Fitting a minibinder to a helical face of a YbjN domain protein

This site posed a problem of mixed chemistry: a binder had to cover hydrophobic side chains on a mostly helical surface while also accommodating the acids and amides next to them. The target was a YbjN domain-containing protein from Coprothermobacter, possibly a single domain of it, and the binder was a 67-residue miniprotein. Nothing here was measured; all structures and outcomes were computed predictions.

Target sequence: MVTPGIINEYLRILNLQFQFNGFQWDIPFHQDNVEINLVLTLSRDFLRFEVPLMAEEKVSSELLNQLFEMNYRIAMAKFAMADDGMVRLVCDFPTVNMSFEEFQVSMQIVVSAAFDFIPQIRAIKAKPIGFEIPKNPKNQIM

Starting binder: MRTTPEEFERQLRVLIRMLLRAGPPLENAEEFFRIFVRFVMPQVAPEDREEARRIARRVLEELRRAA

Co-folded model of the target and the binder:
């Protein structure tokens, strides 16, 4: 059984700084002038990994379509819109028999995807010159 | 904390086990494998990176054969 105490131990073994508020963990990561916050939420059956990407902004039709297309291509983790309108990268991993190694790799899965996609999302939000309509045919987003 | 070539390989083998269990299309699994490697490689000491690249190529081939 995975418990908050076990998660704390795993994070300490990884030498990660984190904050736990009794409900969720906040784990900051920093790479190449990009900062993300990995949020963990433990339930009985799943450990949820989330990275908030866009704080409380309206999501354009173009961005929404591109995120939806990216969901088809991304293994395991998916973009989702939370009730507050925030776009998050989300992945749920089963807690059954979750070893330290699977925890470590699960975290790296979500964090690596977040760092790969943040520059792409920021480029879409940085209003290109005069264009607010979806791009001609669904082009891949790098 | 630095990642040794042995730890790097262990992480990659756990990764491909998880990818095969989840069962995405091979092209998507390969793309994600490369994203993961790009993220972890800076944690490998510069002198070990050539060995780490060889490990990554070998493990990626194993993913392809198992998929």
């Amino acid at each position: 059984m995975v418990t908050p105490g076990i998660i704390n131990e795993y994070l300490r073994i990884l030498n990660l700084q984190f904050q736990f508020n009794g409900f969720q963990w906040d784990i900051p990561f920093h790479q190449d002038n990009v900062e993300i916050n990995l949020v963990l939420t433990l339930s009985r059956d799943f450990l949820r990994f989330e990275v908030p990407l866009m704080a409380e902004e309206k999501v354009s039709s173009e961005l929404l379509n591109q995120l939806f297309e990216m969901n088809y291509r991304i293994a395991m983790a998916k973009f989702a819109m939370a009730d507050d309108g925030m776009v998050r990268l989300v992945c749920d991993f089963p807690t059954v028999n979750m070893s330290f190694e699977e925890f470590q790799v699960s975290m790296q899965i979500v964090v690596s995807a977040a760092f790969d996609f943040i520059p792409q999302i920021r480029a879409i939000k940085a209003k290109p010159i005069g264009f607010e309509i979806p791009k001609n045919p669904k082009n891949q987003i790098m | 904390m630095r990642t040794t070539p042995e730890e790097f390989e262990r992480q990659l083998r756990v990764l491909i086990r998880m990818l095969l269990r989840a069962g995405p299309p091979l092209e998507n699994a390969e793309e994600f494998f490369r994203i993961f490697v790009r993220f972890v490689m800076p944690q490998v000491a510069p002198e070990d990176r050539e060995e780490a690249r060889r490990i990554a190529r070998r493990v990626l081939e194993e993913l392809r054969r198992a998929a």

One target helix supplied most of the site, with V105 and I109 in the middle, E101 and E102 at one end and D116 at the other. The target's A75 and M76, in a loop, and Q31 and F93, in strands, lay alongside. The binder met this surface mainly with helix 1 (Q11, V14, L15, R17, M18, L19 and R21) and helix 2 (N28, F32, I35, F36, R38 and F39). A script chose the edits. Each design was made from and compared with the working design, meaning the best one up to that point.

The first design carried M18->K in helix 1 and was less likely to bind than the start, by the model. The methionine had nestled among the target's M76, F93, V105, S106 and I109. With lysine there, the binder could not be placed reliably. Lysine has a similarly long, flexible side chain, so the probable cost was putting its charged tip into largely nonpolar surroundings.

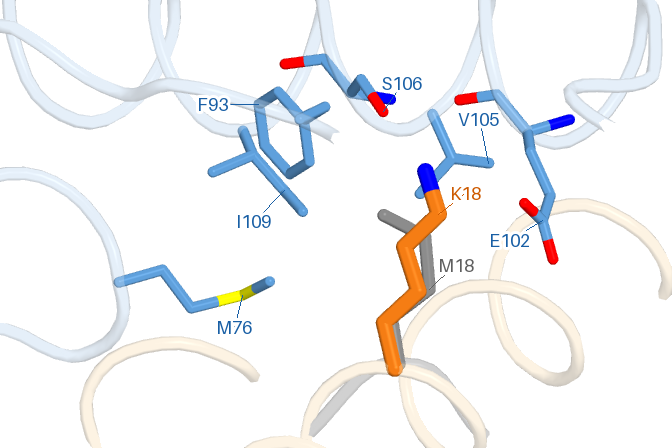
Binder edit M18->K is laid onto the earlier pose, with the old side chain gray, the new one orange and target residues including M76, F93 and V105 blue. The close-ups each come from a single predicted structure, whose polar contacts are dashed; the text follows the consensus of the predictions, so the two can differ.

L19->V, one residue along, was predicted to bind more weakly. The leucine had rested against M76 in the target's loop, and the valine design had no dependable pose. Valine is shorter and less comfortable in a helix, so either lost reach or a less stable helix could have been responsible.

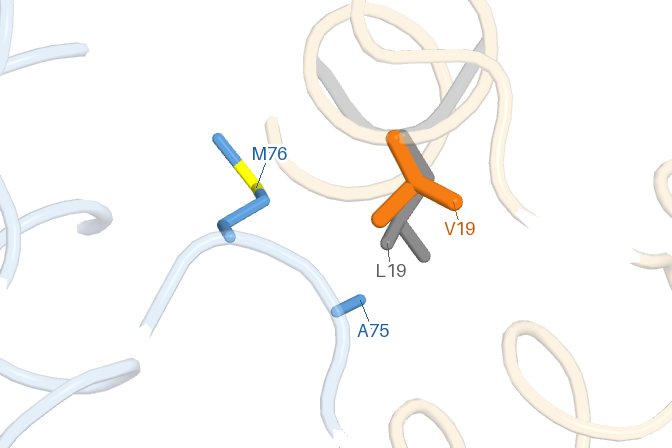
Binder edit L19->V is shown beside target A75 and M76.

In helix 2, V40->H left predicted binding essentially unchanged. Valine had only grazed the target's Q108, whereas histidine lay against both Q108 and I141. Meanwhile the binder's F39 gained contact with target D116 and lost it with V111. Touching more of the target brought no net benefit here, and the start remained the working design.

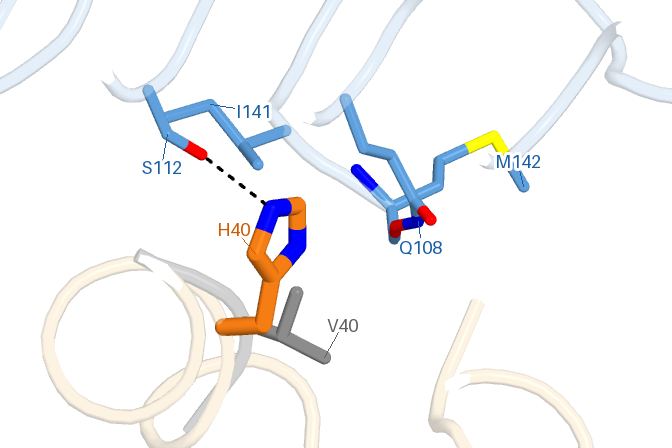
Binder edit V40->H is shown with target Q108, S112, I141 and M142.

With P42->N, further along helix 2, the binder was predicted to bind far more tightly. Proline had made no consistent contact, and asparagine only brushed the target's Q31, too little to explain so large a gain. A plausible cause lay in the backbone: proline lacks the amide hydrogen needed for a helical hydrogen bond, so replacing it may have steadied the helix. This became the working design.

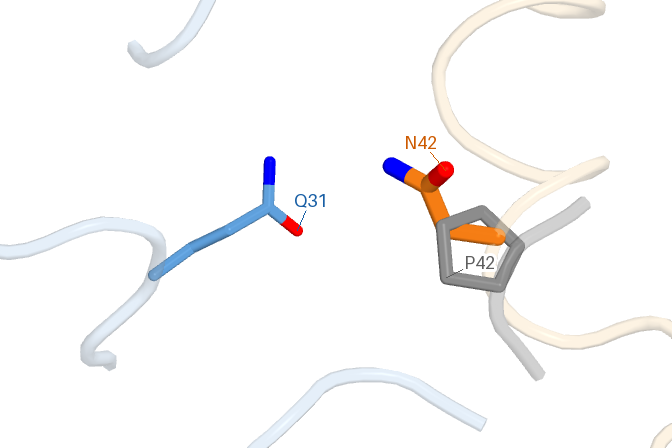
Binder edit P42->N is shown near target Q31.

F36->D, in the middle of helix 2, made binding less likely by the model. The phenyl ring had covered the target's V105, Q108 and I109. Aspartate instead hydrogen-bonded to the backbone of target A75 and M76, and the binder shifted. Some new contacts formed, but binder L15 and M18 lost target I109, and binder P24 lost target A75. The hydrogen bonds apparently did not repay the lost hydrophobic packing.

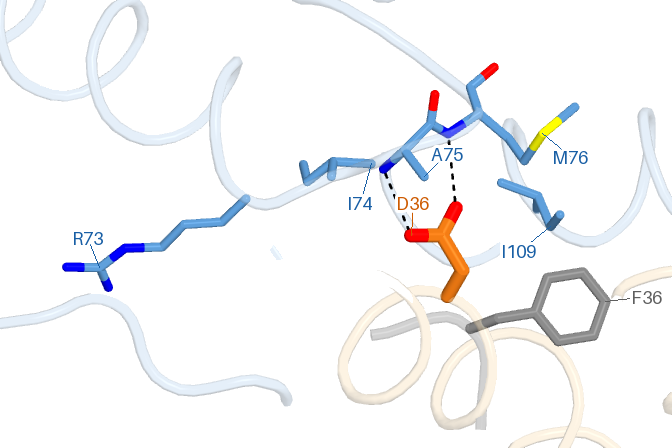
Binder edit F36->D is shown with the old binder laid onto the new pose, near target A75, M76 and I109.

Tighter binding was predicted for F39->Y, a turn further along helix 2. Both rings sat against the same target residues, Q31, V111, S112 and F115, so the contacts did not explain the gain. The hydroxyl may have suited a partly polar edge while the ring kept its packing. The working design now carried P42->N/F39->Y.

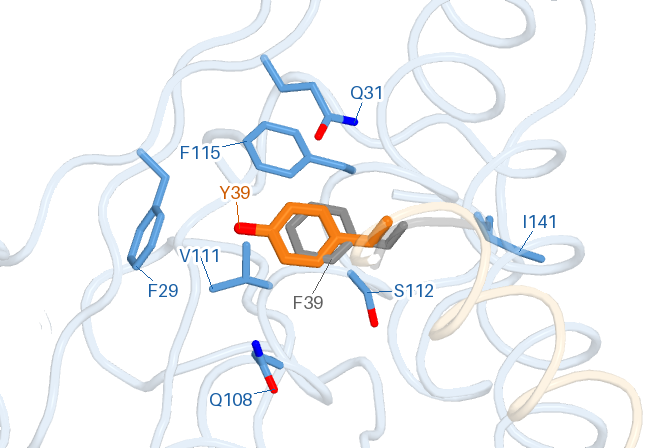
Binder edit F39->Y is shown among target residues including Q31, V111, S112 and F115.

The design with F36->Q was far less likely to bind, by the model. The ring's contacts with target V105, Q108 and I109 gave way to no trustworthy pose at all. Since neutral glutamine suffered as well as aspartate, the common problem at this position was probably the loss of a large nonpolar surface, more than charge alone.

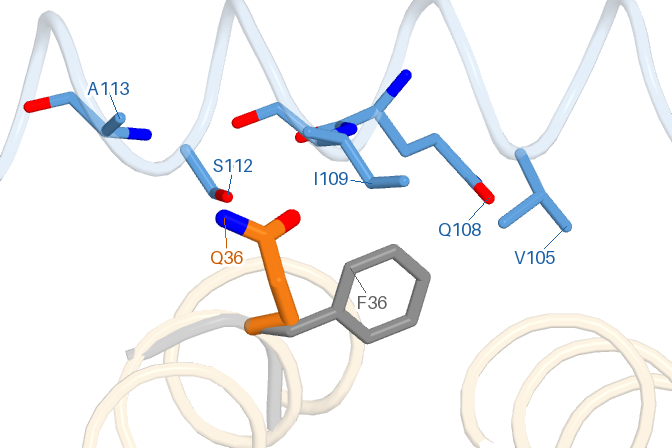
Binder edit F36->Q is laid onto the earlier pose beside target V105, Q108 and I109.

Back in helix 1, M18->R was predicted to bind much more weakly. Methionine had been touching the target's M76, F93, V105 and I109, and the arginine design could not be positioned with confidence. As with lysine, this suggested that the hydrophobic patch did not welcome a positive charge, even with the target's acidic E102 nearby.

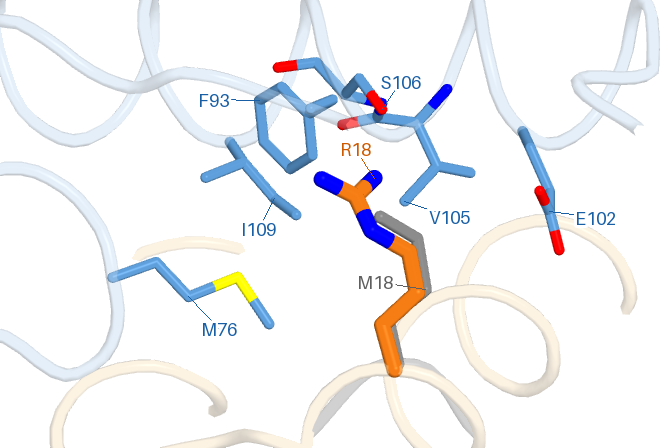
Binder edit M18->R is laid onto the earlier pose among target M76, F93, V105 and I109.

F36->Y was about as likely to bind as the working design, by the model. Tyrosine preserved the ring's contacts with target V105, Q108 and I109 and added a hydrogen bond to Q108. Such a bond can gain little when both partners must give up water to form it. The result supported the value of the ring, and the binder kept F36.

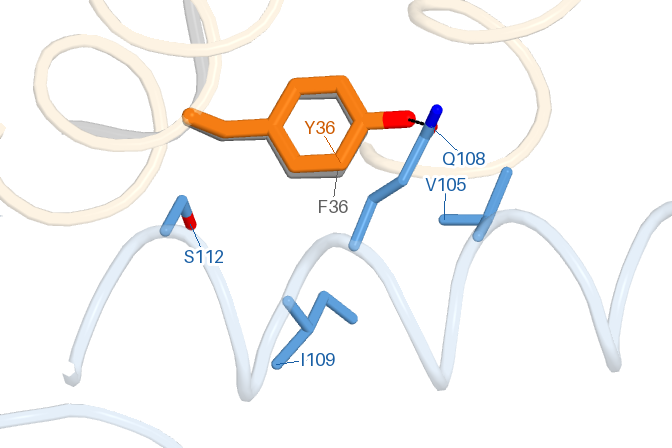
Binder edit F36->Y is shown with target V105, Q108, I109 and S112.

V14->I in helix 1 made no real difference to predicted binding. Valine had contacted the target's E101, E102 and V105, and isoleucine kept E101 and V105. The binder's M18 picked up target E102 while losing F93 and I109. The extra carbon seemed to be absorbed by local rearrangement, and the edit was not kept.

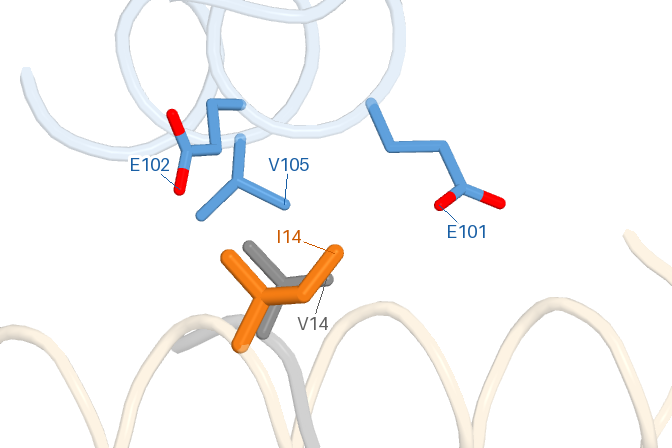
Binder edit V14->I is shown against target E101, E102 and V105.

Predicted binding weakened with Q11->G, a turn earlier in helix 1. Glutamine had leaned on the target's V105 and hydrogen-bonded to its Q108, while glycine scarcely reached V105. Losing those interactions probably mattered, though glycine's flexibility could also have loosened the helix, and this design could not separate the two effects.

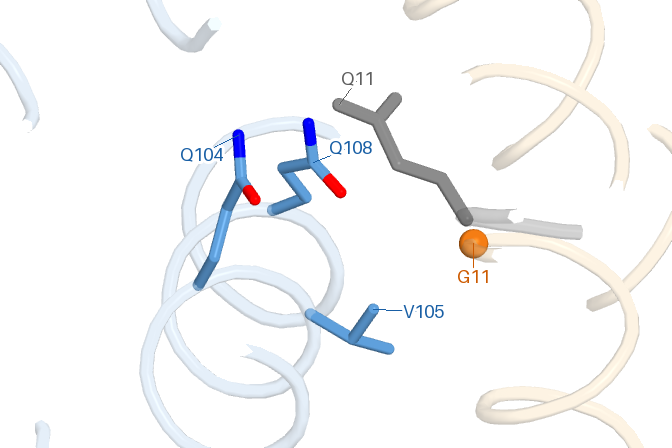
Binder edit Q11->G is shown with target Q104, V105 and Q108.

Near the start of helix 1, E7->D left the modelled likelihood of binding about where it was. Neither glutamate nor the shorter aspartate held a lasting contact with the target, which fitted a position outside the main interface. The working design stayed as it was.

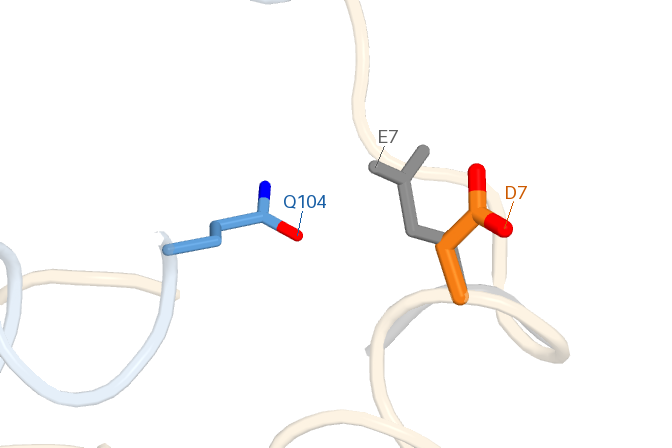
Binder edit E7->D is shown near target Q104.

The design with F32->L, in helix 2, was far more likely to bind, by the model. Phenylalanine had contacted the target's A75 and I109; leucine kept both and also reached M76. The binder's M18 exchanged contact with target I109 for E102. A smaller, branched side chain may have fitted between the target's loop and helix better than a flat ring, although the change in contacts was modest for such a gain. The working design became P42->N/F39->Y/F32->L.

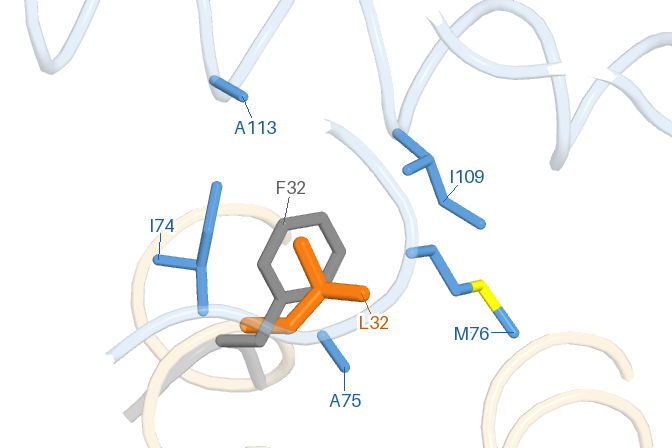
Binder edit F32->L is shown among target I74, A75, M76, I109 and A113.

R38->K in helix 2 was predicted to bind about equally well. Lysine formed a salt bridge with the target's D116 just as arginine had, so either positive side chain appeared to serve. Arginine was retained.

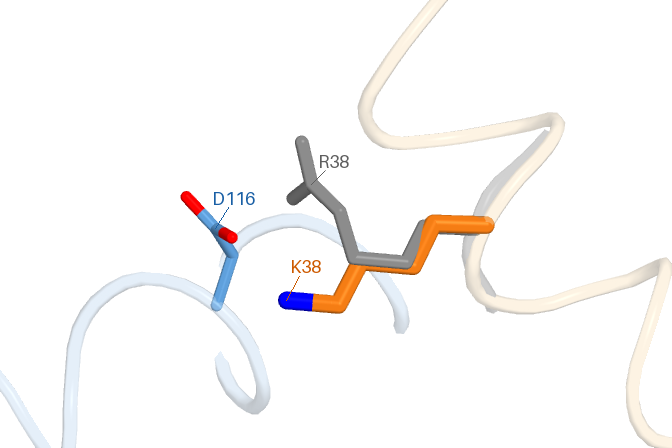
Binder edit R38->K is shown with target D116.

For E7->S, the model saw no appreciable change in binding. Glutamate had only skimmed the target's Q104 in the working design, and serine made no persistent contact. Elsewhere, binder V40 gained target Q108 and binder M18 lost target E102. Neither the length nor the charge of the binder's residue 7 seemed important, and the edit was not carried forward.

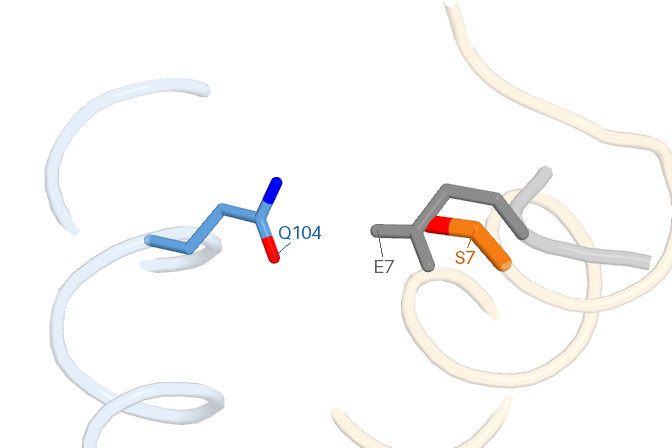
Binder edit E7->S is shown near target Q104.

I35->P, within helix 2, greatly weakened predicted binding. Isoleucine had lain across the target's S112 and D116, and proline kept only D116. Helix 1 was affected too: binder R17 lost its salt bridge with target E102, while binder R10 gained one with E101. Proline probably distorted the helix that presented the binder's L32, F36 and Y39, the converse of the suggested benefit of removing proline at position 42.

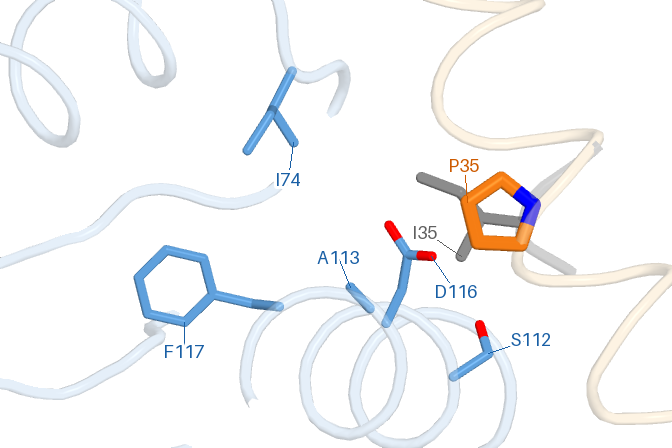
Binder edit I35->P is shown with target residues including S112, A113 and D116.

V14->R in helix 1 made the binder far less likely to bind, by the model. Valine had fitted against the target's E101, E102 and V105, and no reliable pose emerged with arginine. The neighbouring acids might have looked like good partners for a positive charge. Given that isoleucine was tolerated, however, the position more likely called for a compact nonpolar side chain and lacked room for a long, charged one.

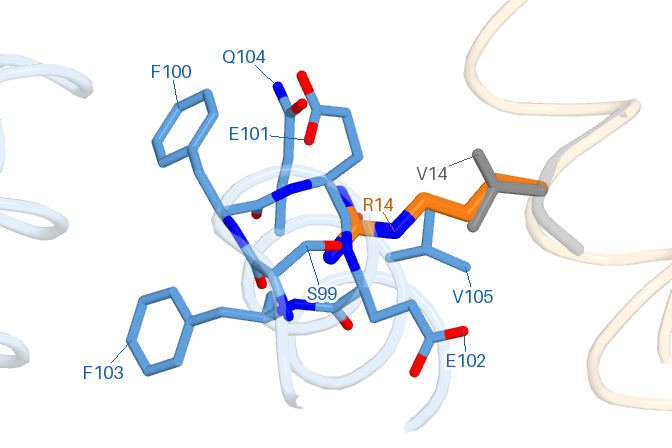
Binder edit V14->R is laid onto the earlier pose beside target residues including E101, E102 and V105.

The best design overall was F32->L/F39->Y/P42->N, with all its edits in helix 2. It was predicted to bind far more tightly than the start, and its interface was modelled with confidence. In that complex, binder N42 hydrogen-bonded to target Q31, binder Q43 hydrogen-bonded to target Q108, and binder E31 formed a salt bridge with target R73.

Final binder: MRTTPEEFERQLRVLIRMLLRAGPPLENAEELFRIFVRYVMNQVAPEDREEARRIARRVLEELRRAA

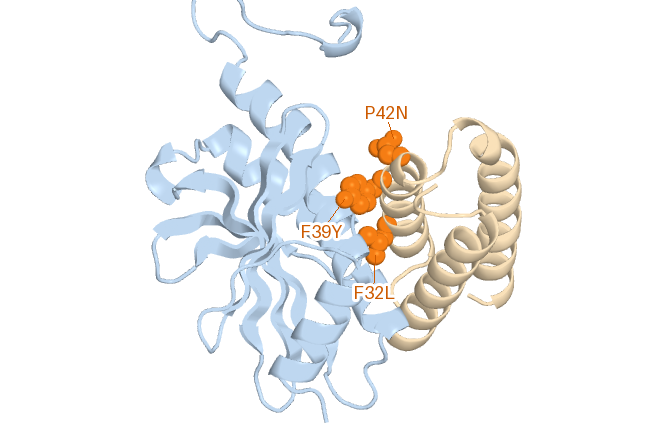
The whole final complex is shown with the target pale blue, the binder pale orange and the side chains that differ from the start as orange spheres.

For this target, the predictions favored a nonpolar binder face over V105, I109 and the adjoining A75, M76 and F93. On the binder's helix 1, that meant compact valine or isoleucine at 14, methionine over a charged residue at 18, and leucine over valine at 19. On helix 2, it meant leucine over phenylalanine at 32, an aromatic ring at 36, and tyrosine over phenylalanine at 39, with I35 lying across the target's S112 and D116.

Around that core, the favored design matched polar groups with polar partners. Binder Q11 was preferred to glycine, and either arginine or lysine at 38 paired with target D116. Binder R17 and R21 paired with target E102, although neither was edited to test its worth. Binder positions 7 and 40 tolerated the substitutions tried. What the predictions argued against was positive charge at binder positions 14 and 18, a small or flexible polar residue in place of the ring at 36, and proline at 35 or 42 in the helix that carried so much of the interface.